# Nanobody variants against holo-[acyl-carrier-protein] synthase

A tryptophan on a helix distinguished this site on holo-[acyl-carrier-protein] synthase from Streptococcus pneumoniae serotype 4, offering a broad nonpolar surface to a nanobody. All structures and binding outcomes described here were computed, and none was tested by experiment.

Target sequence: MIVGHGIDIEELASIESAVTRHEGFAKRVLTAQEMERFTSLKGRRQIEYLAGRWSAKEAFSKAMGTGISKLGFQDLEVLNNERGAPYFSQAPFSGKIWLSISHTDQFVTASVILEENHES

Starting nanobody sequence: EVQLVESGGGLVQPGRSLTLSCAASGFTFSNANMGWYRQAPGKQRELVAAIGYIFTNYADSVKGRFTISRDNAKNSIYLQMNSLRPEDTALYYCAREEILGPSDFDDVWGQGTQVTVSS

Structure prediction before any mutation:
């Protein structure tokens, strides 16, 4: 049963500006594992990665209905599986979390669906 | 008004332990993203430990020696500092960290409590 849905859209320029103006912005948004991937990327791909994680975490918070003030960004972790698809590896939800992230040259968006498991 | 009040600092010998406390008021404390930072003379302020709803995180230099914890009933966080070293000497700050948007940070800092590790 679907119990939540959230979506977020962000301008890549806004994320790039945040990184430039706030020392430590990336470290506050990303977990240690996400930060490793972030630092291995360069240029635009690095900003796209960060924006995607930001947007995914915002979308999750909206799906939970708690808003951003109740969950910190480091309470959530988004990694890539063997196929390269993003998934939540850490989140305060015990059911299934469906995640999709897409971007253009200017925007990133993420969609999160929360599904409770009716099985034990 | 959001306020953070640190206590528990002092002078201690190397190898000993110390517990810092931070009492919070003026915001919904439960599950808030909180942290301990420190600043030694001539250095930049650095993160020591952070705690959120389900995560904890530590600076590499303190892993295995320091433990952050929270007590939501007392609106407090703590830093248990074991096996203290002279390089842990610093002014320790409690912080509530909040990101409202990519360009909108709302961080609150305490006054700090001094920890001095000296033989």
């Amino acid at each position: 049963m679907i119990v939540g849905h959230g979506i977020d859209i962000e301008e890549l320029a806004s994320i790039e500006s945040a990184v430039t103006r706030h020392e430590g912005f990336a470290k506050r948004v990303l977990t240690a594992q996400e930060m490793e991937r972030f630092t291995s990327l360069k240029g635009r791909r690095q900003i796209e990665y960060l924006a995607g994680r930001w947007s995914a975490k915002e979308a999750f918070s909206k799906a939970m209905g708690t808003g951003i003030s109740k969950l910190g960004f480091q309470d959530l972790e988004v990694l890539n599986n063997e196929r390269g698809a993003p998934y939540f590896s850490q989140a305060p939800f015990s059911g299934k979390i469906w995640l999709s992230i897409s971007h253009t040259d200017q925007f990133v968006t993420a969609s999160v669906i929360l599904e409770e498991n009716h099985e034990s | 008004e959001v306020q953070l009040v640190e206590s528990g600092g002092g002078l201690v010998q190397p190898g000993r332990s110390l517990t810092l406390s931070c009492a919070a008021s003026g915001f919904t404390f439960s599950n808030a993203n909180m942290g301990w930072y420190r600043q030694a003379p001539g250095k930049q302020r650095e993160l020591v430990a952070a705690i959120g709803y389900i995560f904890t995180n530590y600076a590499d230099s303190v892993k295995g020696r320091f433990t952050i914890s929270r007590d939501n009933a007392k609106n407090s966080i703590y830093l248990q500092m074991n096996s203290l070293r002279p390089e842990d000497t610093a002014l320790y700050y409690c912080a509530r960290e909040e990101i409202l948007g990519p360009s909108d940070f709302d961080d609150v800092w305490g006054q700090g409590t001094q920890v001095t590790v000296s033989s």

Residues were numbered sequentially along each chain, without an antibody numbering scheme. In the starting CDR3, I99 lay against target R28, W54 and F73, P102 against target S14, I15 and W54, and F105 against target H22, F25 and R28. Target R28 also met binder E97 and formed a salt bridge with binder D107, while binder S103 hydrogen-bonded to target R21. In CDR2, Y53, I54 and F55 made backbone hydrogen bonds to target D75.

## E to Y at position 98

Changing E to Y at position 98 left predicted affinity about level. Both side chains at this CDR3 position only grazed target R28 and S69, so the ring apparently found little to grip. Packing elsewhere on target S14, L71 and Q90 was lost, and the starting design was retained.

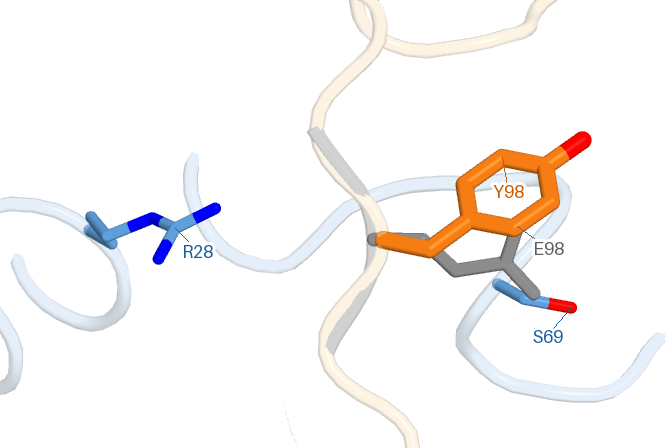
E to Y at position 98, with the old side chain gray, the new one orange, and target R28 and S69 blue. The close-ups each come from a single predicted structure, whose polar contacts are dashed; some don't hold up in repeat predictions, and the text doesn't count them.

## G to L at position 101

The edit G to L at position 101 was predicted to weaken binding greatly. This CDR3 glycine had lightly touched target W54, and the mutant could not be placed reliably. The loop may have lacked room for a side chain or needed a backbone shape that glycine adopts most easily.

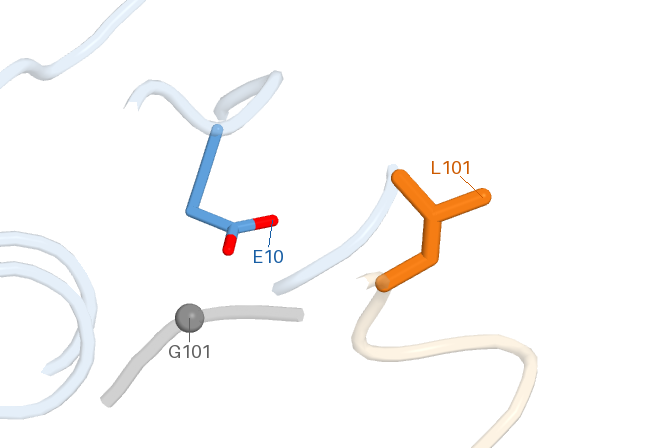
G to L at position 101 with target E10, the old binder overlaid on the new pose.

## E to N at 98, G to Y at 101, F to H at 105

Predicted affinity fell sharply with E to N at position 98, G to Y at 101 and F to H at 105, all in CDR3. No dependable pose emerged. Losing the glycine could have sufficed, although the more polar histidine may also have poorly replaced phenylalanine against target H22, F25 and R28.

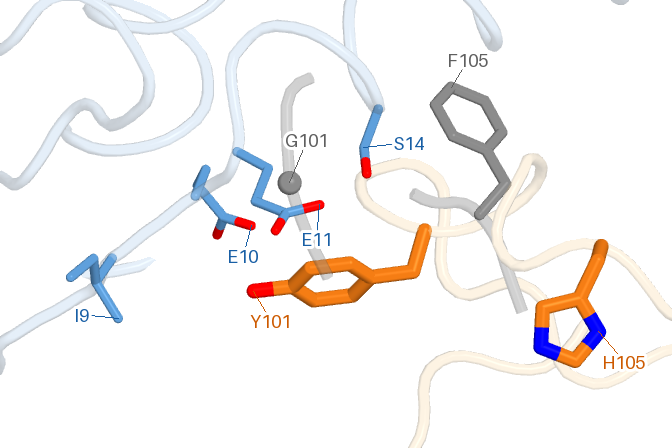
G to Y at 101 and F to H at 105 with target I9, E10, E11 and S14, the old binder overlaid on the new pose.

## Y to I at 53, F to S at 55, F to P at 105

Combining Y to I at position 53, F to S at 55 and F to P at 105 gave a far poorer predicted binder. In CDR2, Y53 had rested on target L71 and P92, and F55 on target Q74 and D75. Removing these rings along with the CDR3 phenylalanine left the pose uncertain, and no single edit could be blamed.

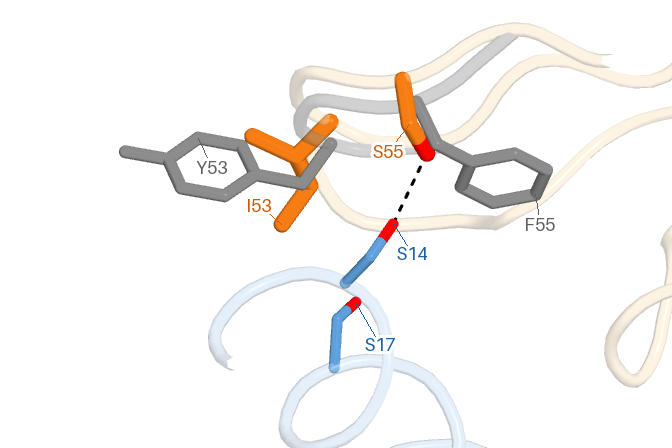
F to S at 55 and Y to I at 53 with target S14 and S17, the old binder superposed on the new pose.

## G to F at 52, E to Q at 97, F to S at 105

Binding was predicted to weaken severely with G to F at position 52, E to Q at 97 and F to S at 105. Binder G52 had skimmed target D75, while E97 and F105 had met target R28. The mutant lacked a credible pose, perhaps through crowding in CDR2 or loss of charge and packing beside the arginine.

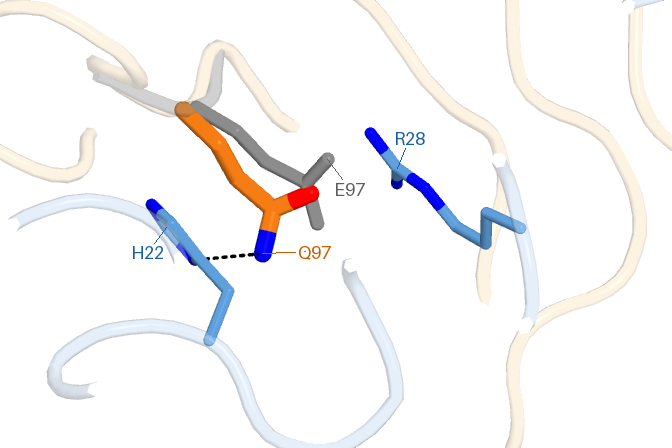
E to Q at 97 with target H22 and R28, the old binder overlaid on the new pose.

## I to L at 54, F to A at 55

The mutant with I to L at position 54 and F to A at 55 was a much poorer predicted binder. The original CDR2 residues had bonded to target D75 through their backbones, with I54 also touching target Q90. Altered branching and reduced bulk may together have unsettled this segment, but no reliable pose was available to confirm it.

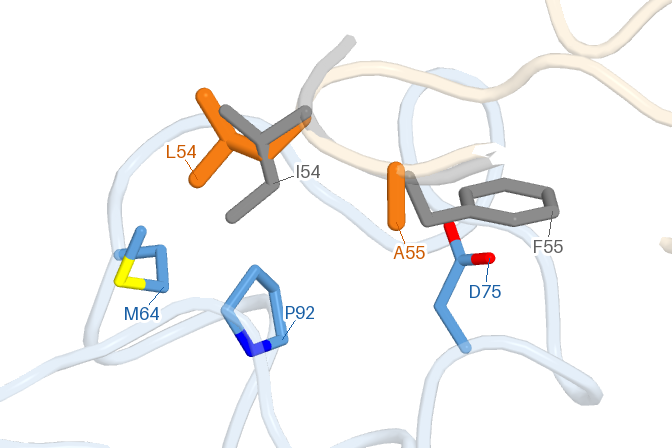
I to L at 54 and F to A at 55 with target M64, D75 and P92, the old binder superposed on the new pose.

## N to I at 31, Y to I at 53, E to L at 98

Predicted affinity rose greatly with N to I at position 31, Y to I at 53 and E to L at 98, and this mutant became the best design so far. In CDR1, N31 had only brushed target K70, whereas I31 packed against target T66, S69 and L71. Binder I53 gave up target L71 but packed against D75 and P92 and kept the backbone bond to D75. Binder L98 remained peripheral, near target R28 and K70.

Binder T28 also gained a hydrogen bond to target S69, and binder L100 a backbone bond to target K70. Closer engagement of this target loop plausibly helped, though the credit belonged to the edits jointly.

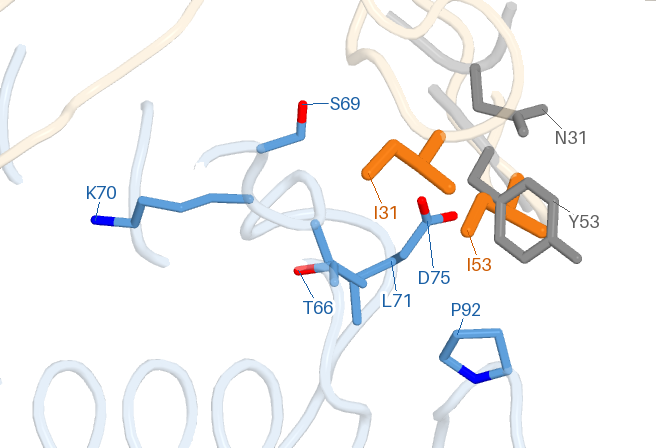
Y to I at 53 and N to I at 31 with target T66, S69, K70, L71, D75 and P92.

## N to Y at 33, S to D at 103

Pairing N to Y at position 33 with S to D at 103 gave a poorer predicted binder than the best design so far. In CDR1, Y33 leaned on target Q74, where N33 had grazed target G72. Binder S103 by then had no stable partner, while D103 formed a salt bridge with target R21 and a hydrogen bond to H22. Binder I54 lost target P92 and binder F105 lost target R28, which may have outweighed the gains.

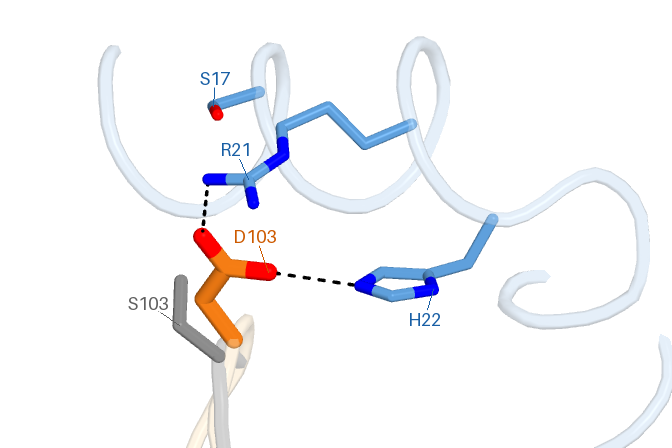
S to D at 103 with target S17, R21 and H22.

## I to D at 31, F to A at 55

With I to D at position 31 and F to A at 55, predicted affinity fell steeply. No trustworthy pose remained. A charge where isoleucine had packed against target T66, S69 and L71 was a plausible cost, though its effect was not separated from losing the CDR2 ring.

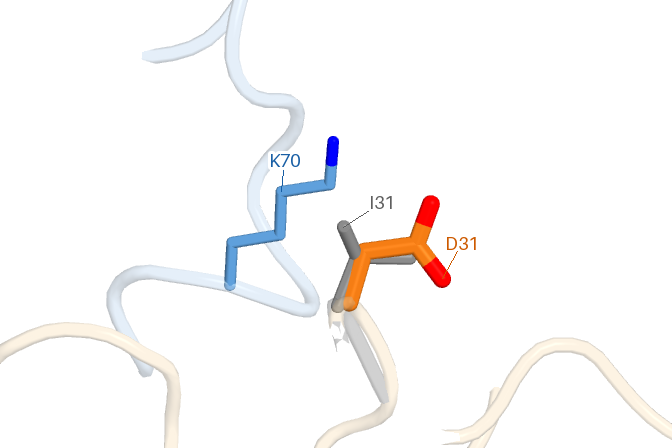
I to D at 31 with target K70, the old binder overlaid on the new pose.

## F to A at 55, S to D at 103

Together, F to A at position 55 and S to D at 103 were predicted to strengthen binding, and both were carried forward. Binder A55 preserved the packing on target Q74 and D75 and the backbone bond to D75, so the ring appeared dispensable. Binder D103 replaced an unengaged serine, pairing with the positive target R21 and hydrogen-bonding to H22. Each edit had appeared in poorer mutants, suggesting that the accompanying changes at positions 54, 33 and 31 had contributed to those losses.

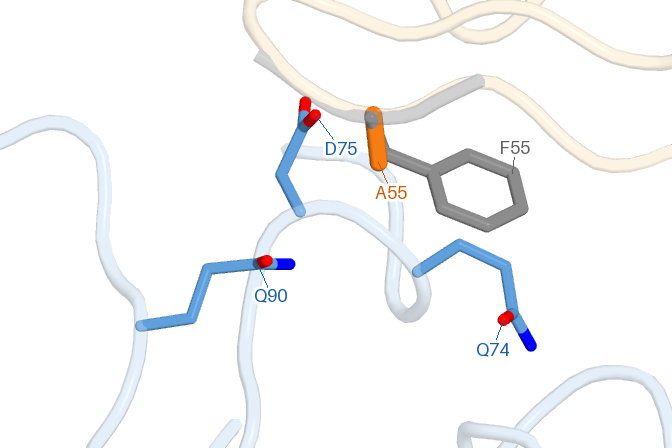
F to A at 55 with target Q74, D75 and Q90.

## L to R at position 100

Changing L to R at position 100 raised predicted affinity slightly, making this the best design so far. The CDR3 residue kept its backbone bond to target K70 and added a hydrogen bond to the backbone of target I68. Arginine's long side chain carries donors that leucine lacks, which probably explained the small gain.

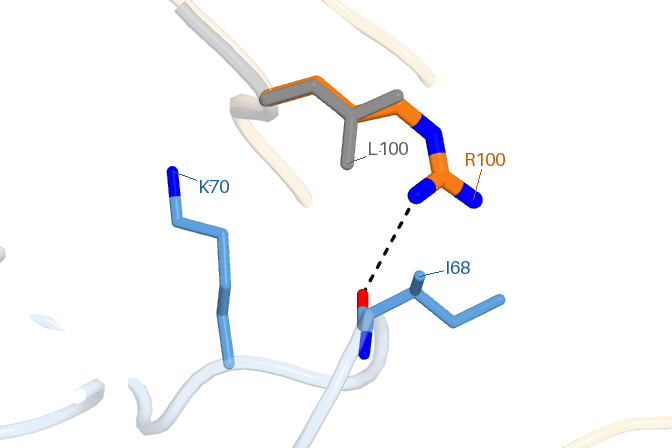
L to R at position 100 with target I68 and K70.

## I to V at 54, T to I at 56, F to P at 105

A far poorer predicted binder resulted from I to V at position 54, T to I at 56 and F to P at 105. In CDR2, I54 had covered target D75, Q90, A91 and P92, while T56 had no lasting contact. The new pose was uncertain. Valine may have filled that patch less well, and proline may have distorted CDR3 beside target H22 and F25.

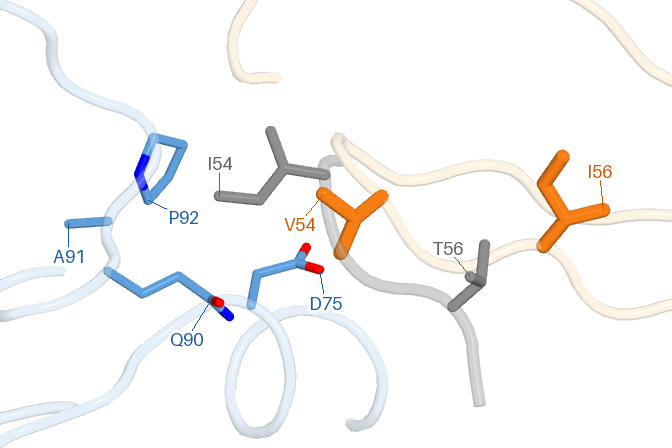
I to V at 54 and T to I at 56 with target D75, Q90, A91 and P92.

## G to Y at 52, F to E at 105

The edits G to Y at position 52 and F to E at 105 were predicted to weaken binding drastically. The mutant could not be positioned with confidence. Tyrosine may have crowded CDR2 near target D75, while glutamate seemed ill suited to replacing a ring against target H22 and F25.

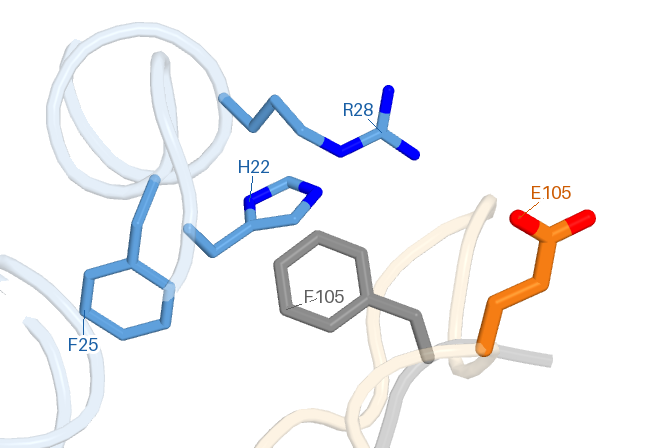
F to E at 105 with target H22, F25 and R28.

## I to T at 31, N to Q at 33

Predicted affinity hardly moved with I to T at position 31 and N to Q at 33, and neither CDR1 edit was kept. The smaller T31 only skimmed the target loop that I31 had packed against, and Q33 reached target Q74 in place of G72. Close packing at position 31 thus seemed optional in this setting.

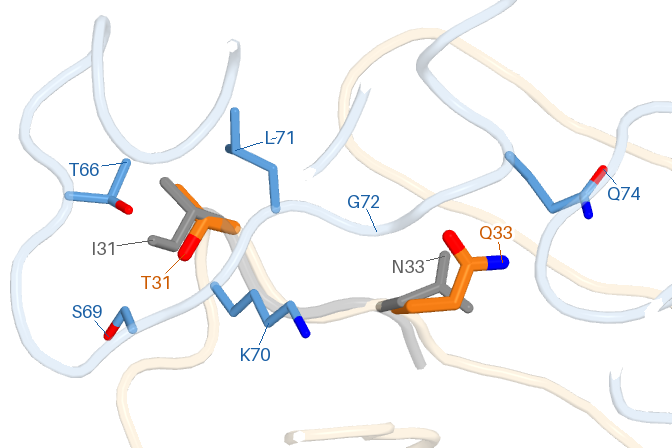
I to T at 31 and N to Q at 33 with target T66, S69, K70, L71, G72 and Q74.

## G to R at 52, I to K at 53, G to I at 101

Introducing G to R at position 52, I to K at 53 and G to I at 101 lowered predicted affinity greatly. The glycines had lain near target D75 and near W54 and K70, respectively, and binder I53 had rested on target P92. No convincing pose survived. Added bulk probably outweighed any attraction between the new positive charges and target D75.

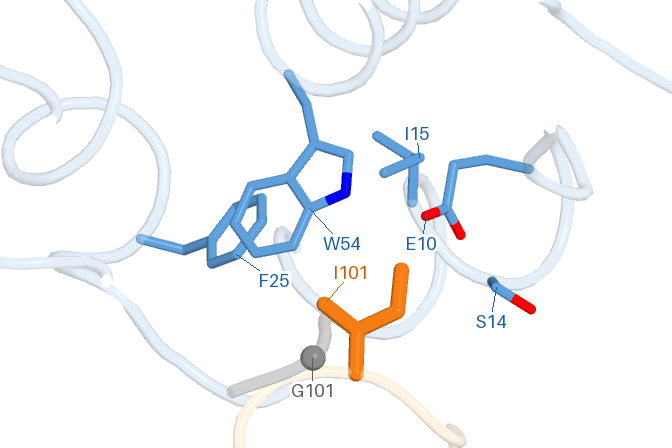
G to I at 101 with target E10, S14, I15, F25 and W54.

## T to Q at 28, I to S at 99, G to F at 101

The mutant carrying T to Q at position 28, I to S at 99 and G to F at 101 was a much poorer predicted binder. Binder T28 had only brushed target S69, but I99 had nestled against target F25, R28, W54 and F73. Serine would be expected to fill that largely aromatic patch poorly, although replacing G101 could alone have explained the absence of a reliable pose.

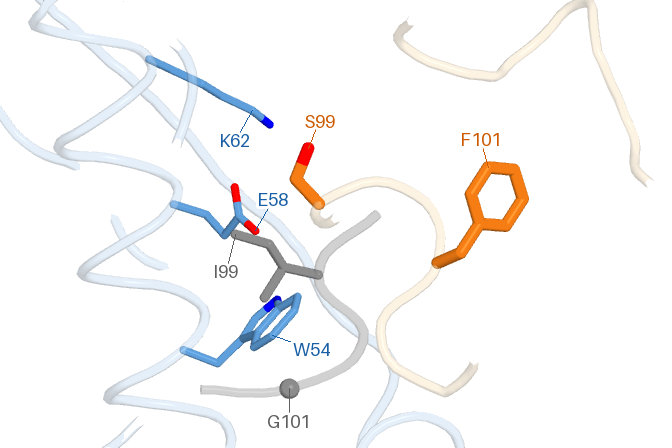
I to S at 99 and G to F at 101 with target W54, E58 and K62, the old binder superposed on the new pose.

## E to D at 97, D to S at 103

Binding was predicted to weaken greatly with E to D at position 97 and D to S at 103. In CDR3, the shorter D97 scarcely reached target R28, and S103 lost the salt bridge to target R21. Binder R100 came close to the like charge of target K70, and binder I99 lost its backbone bond to that lysine. The original acids may jointly have helped hold the loop in place.

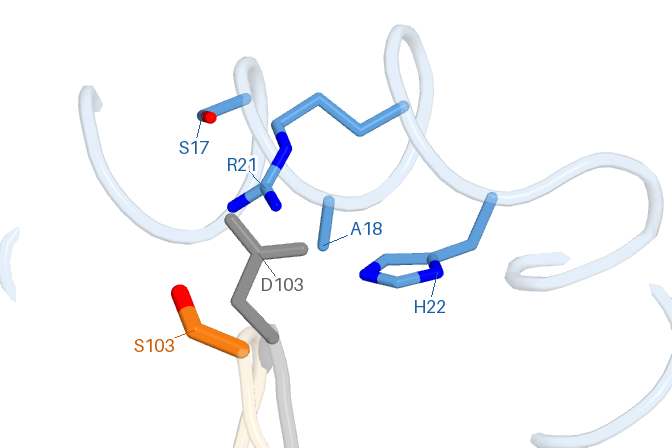
D to S at 103 with target S17, A18, R21 and H22.

## A to K at 55, E to D at 97, P to T at 102

A large fall in predicted affinity followed A to K at position 55, E to D at 97 and P to T at 102. Binder A55 had adjoined target Q74 and D75, E97 had met target R28, and P102 had fitted against target E10, S14, I15 and W54. Losing proline's rigid ring may have loosened CDR3, but without a dependable pose the cause stayed unresolved.

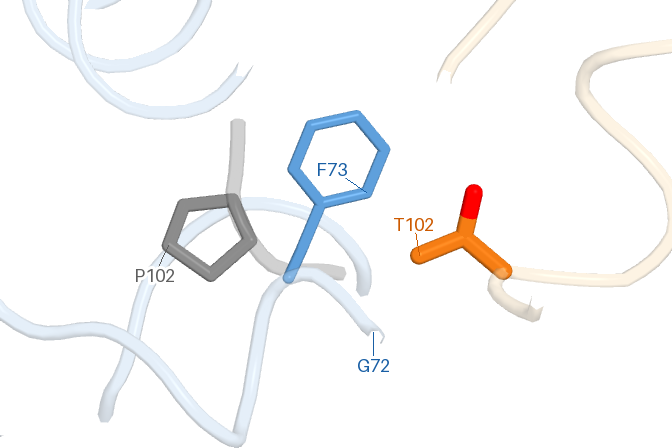
P to T at 102 with target G72 and F73, the old binder overlaid on the new pose.

## I to Q at position 31

Changing I to Q at position 31 gave a comparable predicted binder and was not carried forward. CDR1 packing gave way to glancing contact with target T66, K70, L71 and G72. Binder N57 gained contact with target Q74, while CDR3 lost polar bonds to target R21, I68 and K70. The contacts did not explain why these losses cost so little.

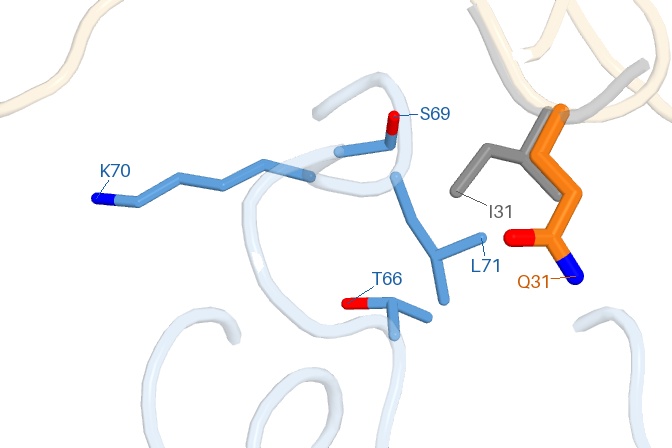
I to Q at position 31 with target T66, S69, K70 and L71.

## The final design and what the target favored

The best design overall combined N to I at position 31, Y to I at 53, F to A at 55, E to L at 98, L to R at 100 and S to D at 103. It was a far better predicted binder than the start, with a confidently modelled interface.

Final sequence: EVQLVESGGGLVQPGRSLTLSCAASGFTFSIANMGWYRQAPGKQRELVAAIGIIATNYADSVKGRFTISRDNAKNSIYLQMNSLRPEDTALYYCARELIRGPDDFDDVWGQGTQVTVSS

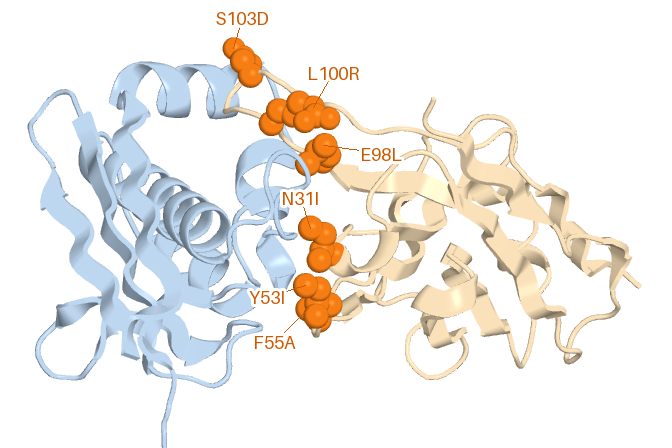
The whole final complex, with the target pale blue, the binder pale orange and side chains differing from the start as orange spheres.

The predictions favored a CDR3 with nonpolar side chains facing the target's aromatic residues: binder I99 and P102 at target W54, and binder F105 at target H22 and F25. Around them, they favored acids facing arginines, with binder D103 at target R21 and binder E97 and D107 at target R28. None of these positions was edited alone, so their individual weights remained uncertain. Arginine at binder position 100 added a slight predicted benefit.

CDR2 presented its backbone to target D75, with isoleucine at 54 covering target Q90 to P92, while isoleucine at 53 and alanine at 55 sufficed without aromatic rings. Binder position 31 accepted uncharged I, T or Q, whereas the mutant with aspartate there fared badly.

The clearest thing to avoid was bulk at binder position 101. Every mutant that replaced binder G52, I54, E97 or F105 was also a far poorer predicted binder, always with other edits present, so the predictions favored keeping those residues too.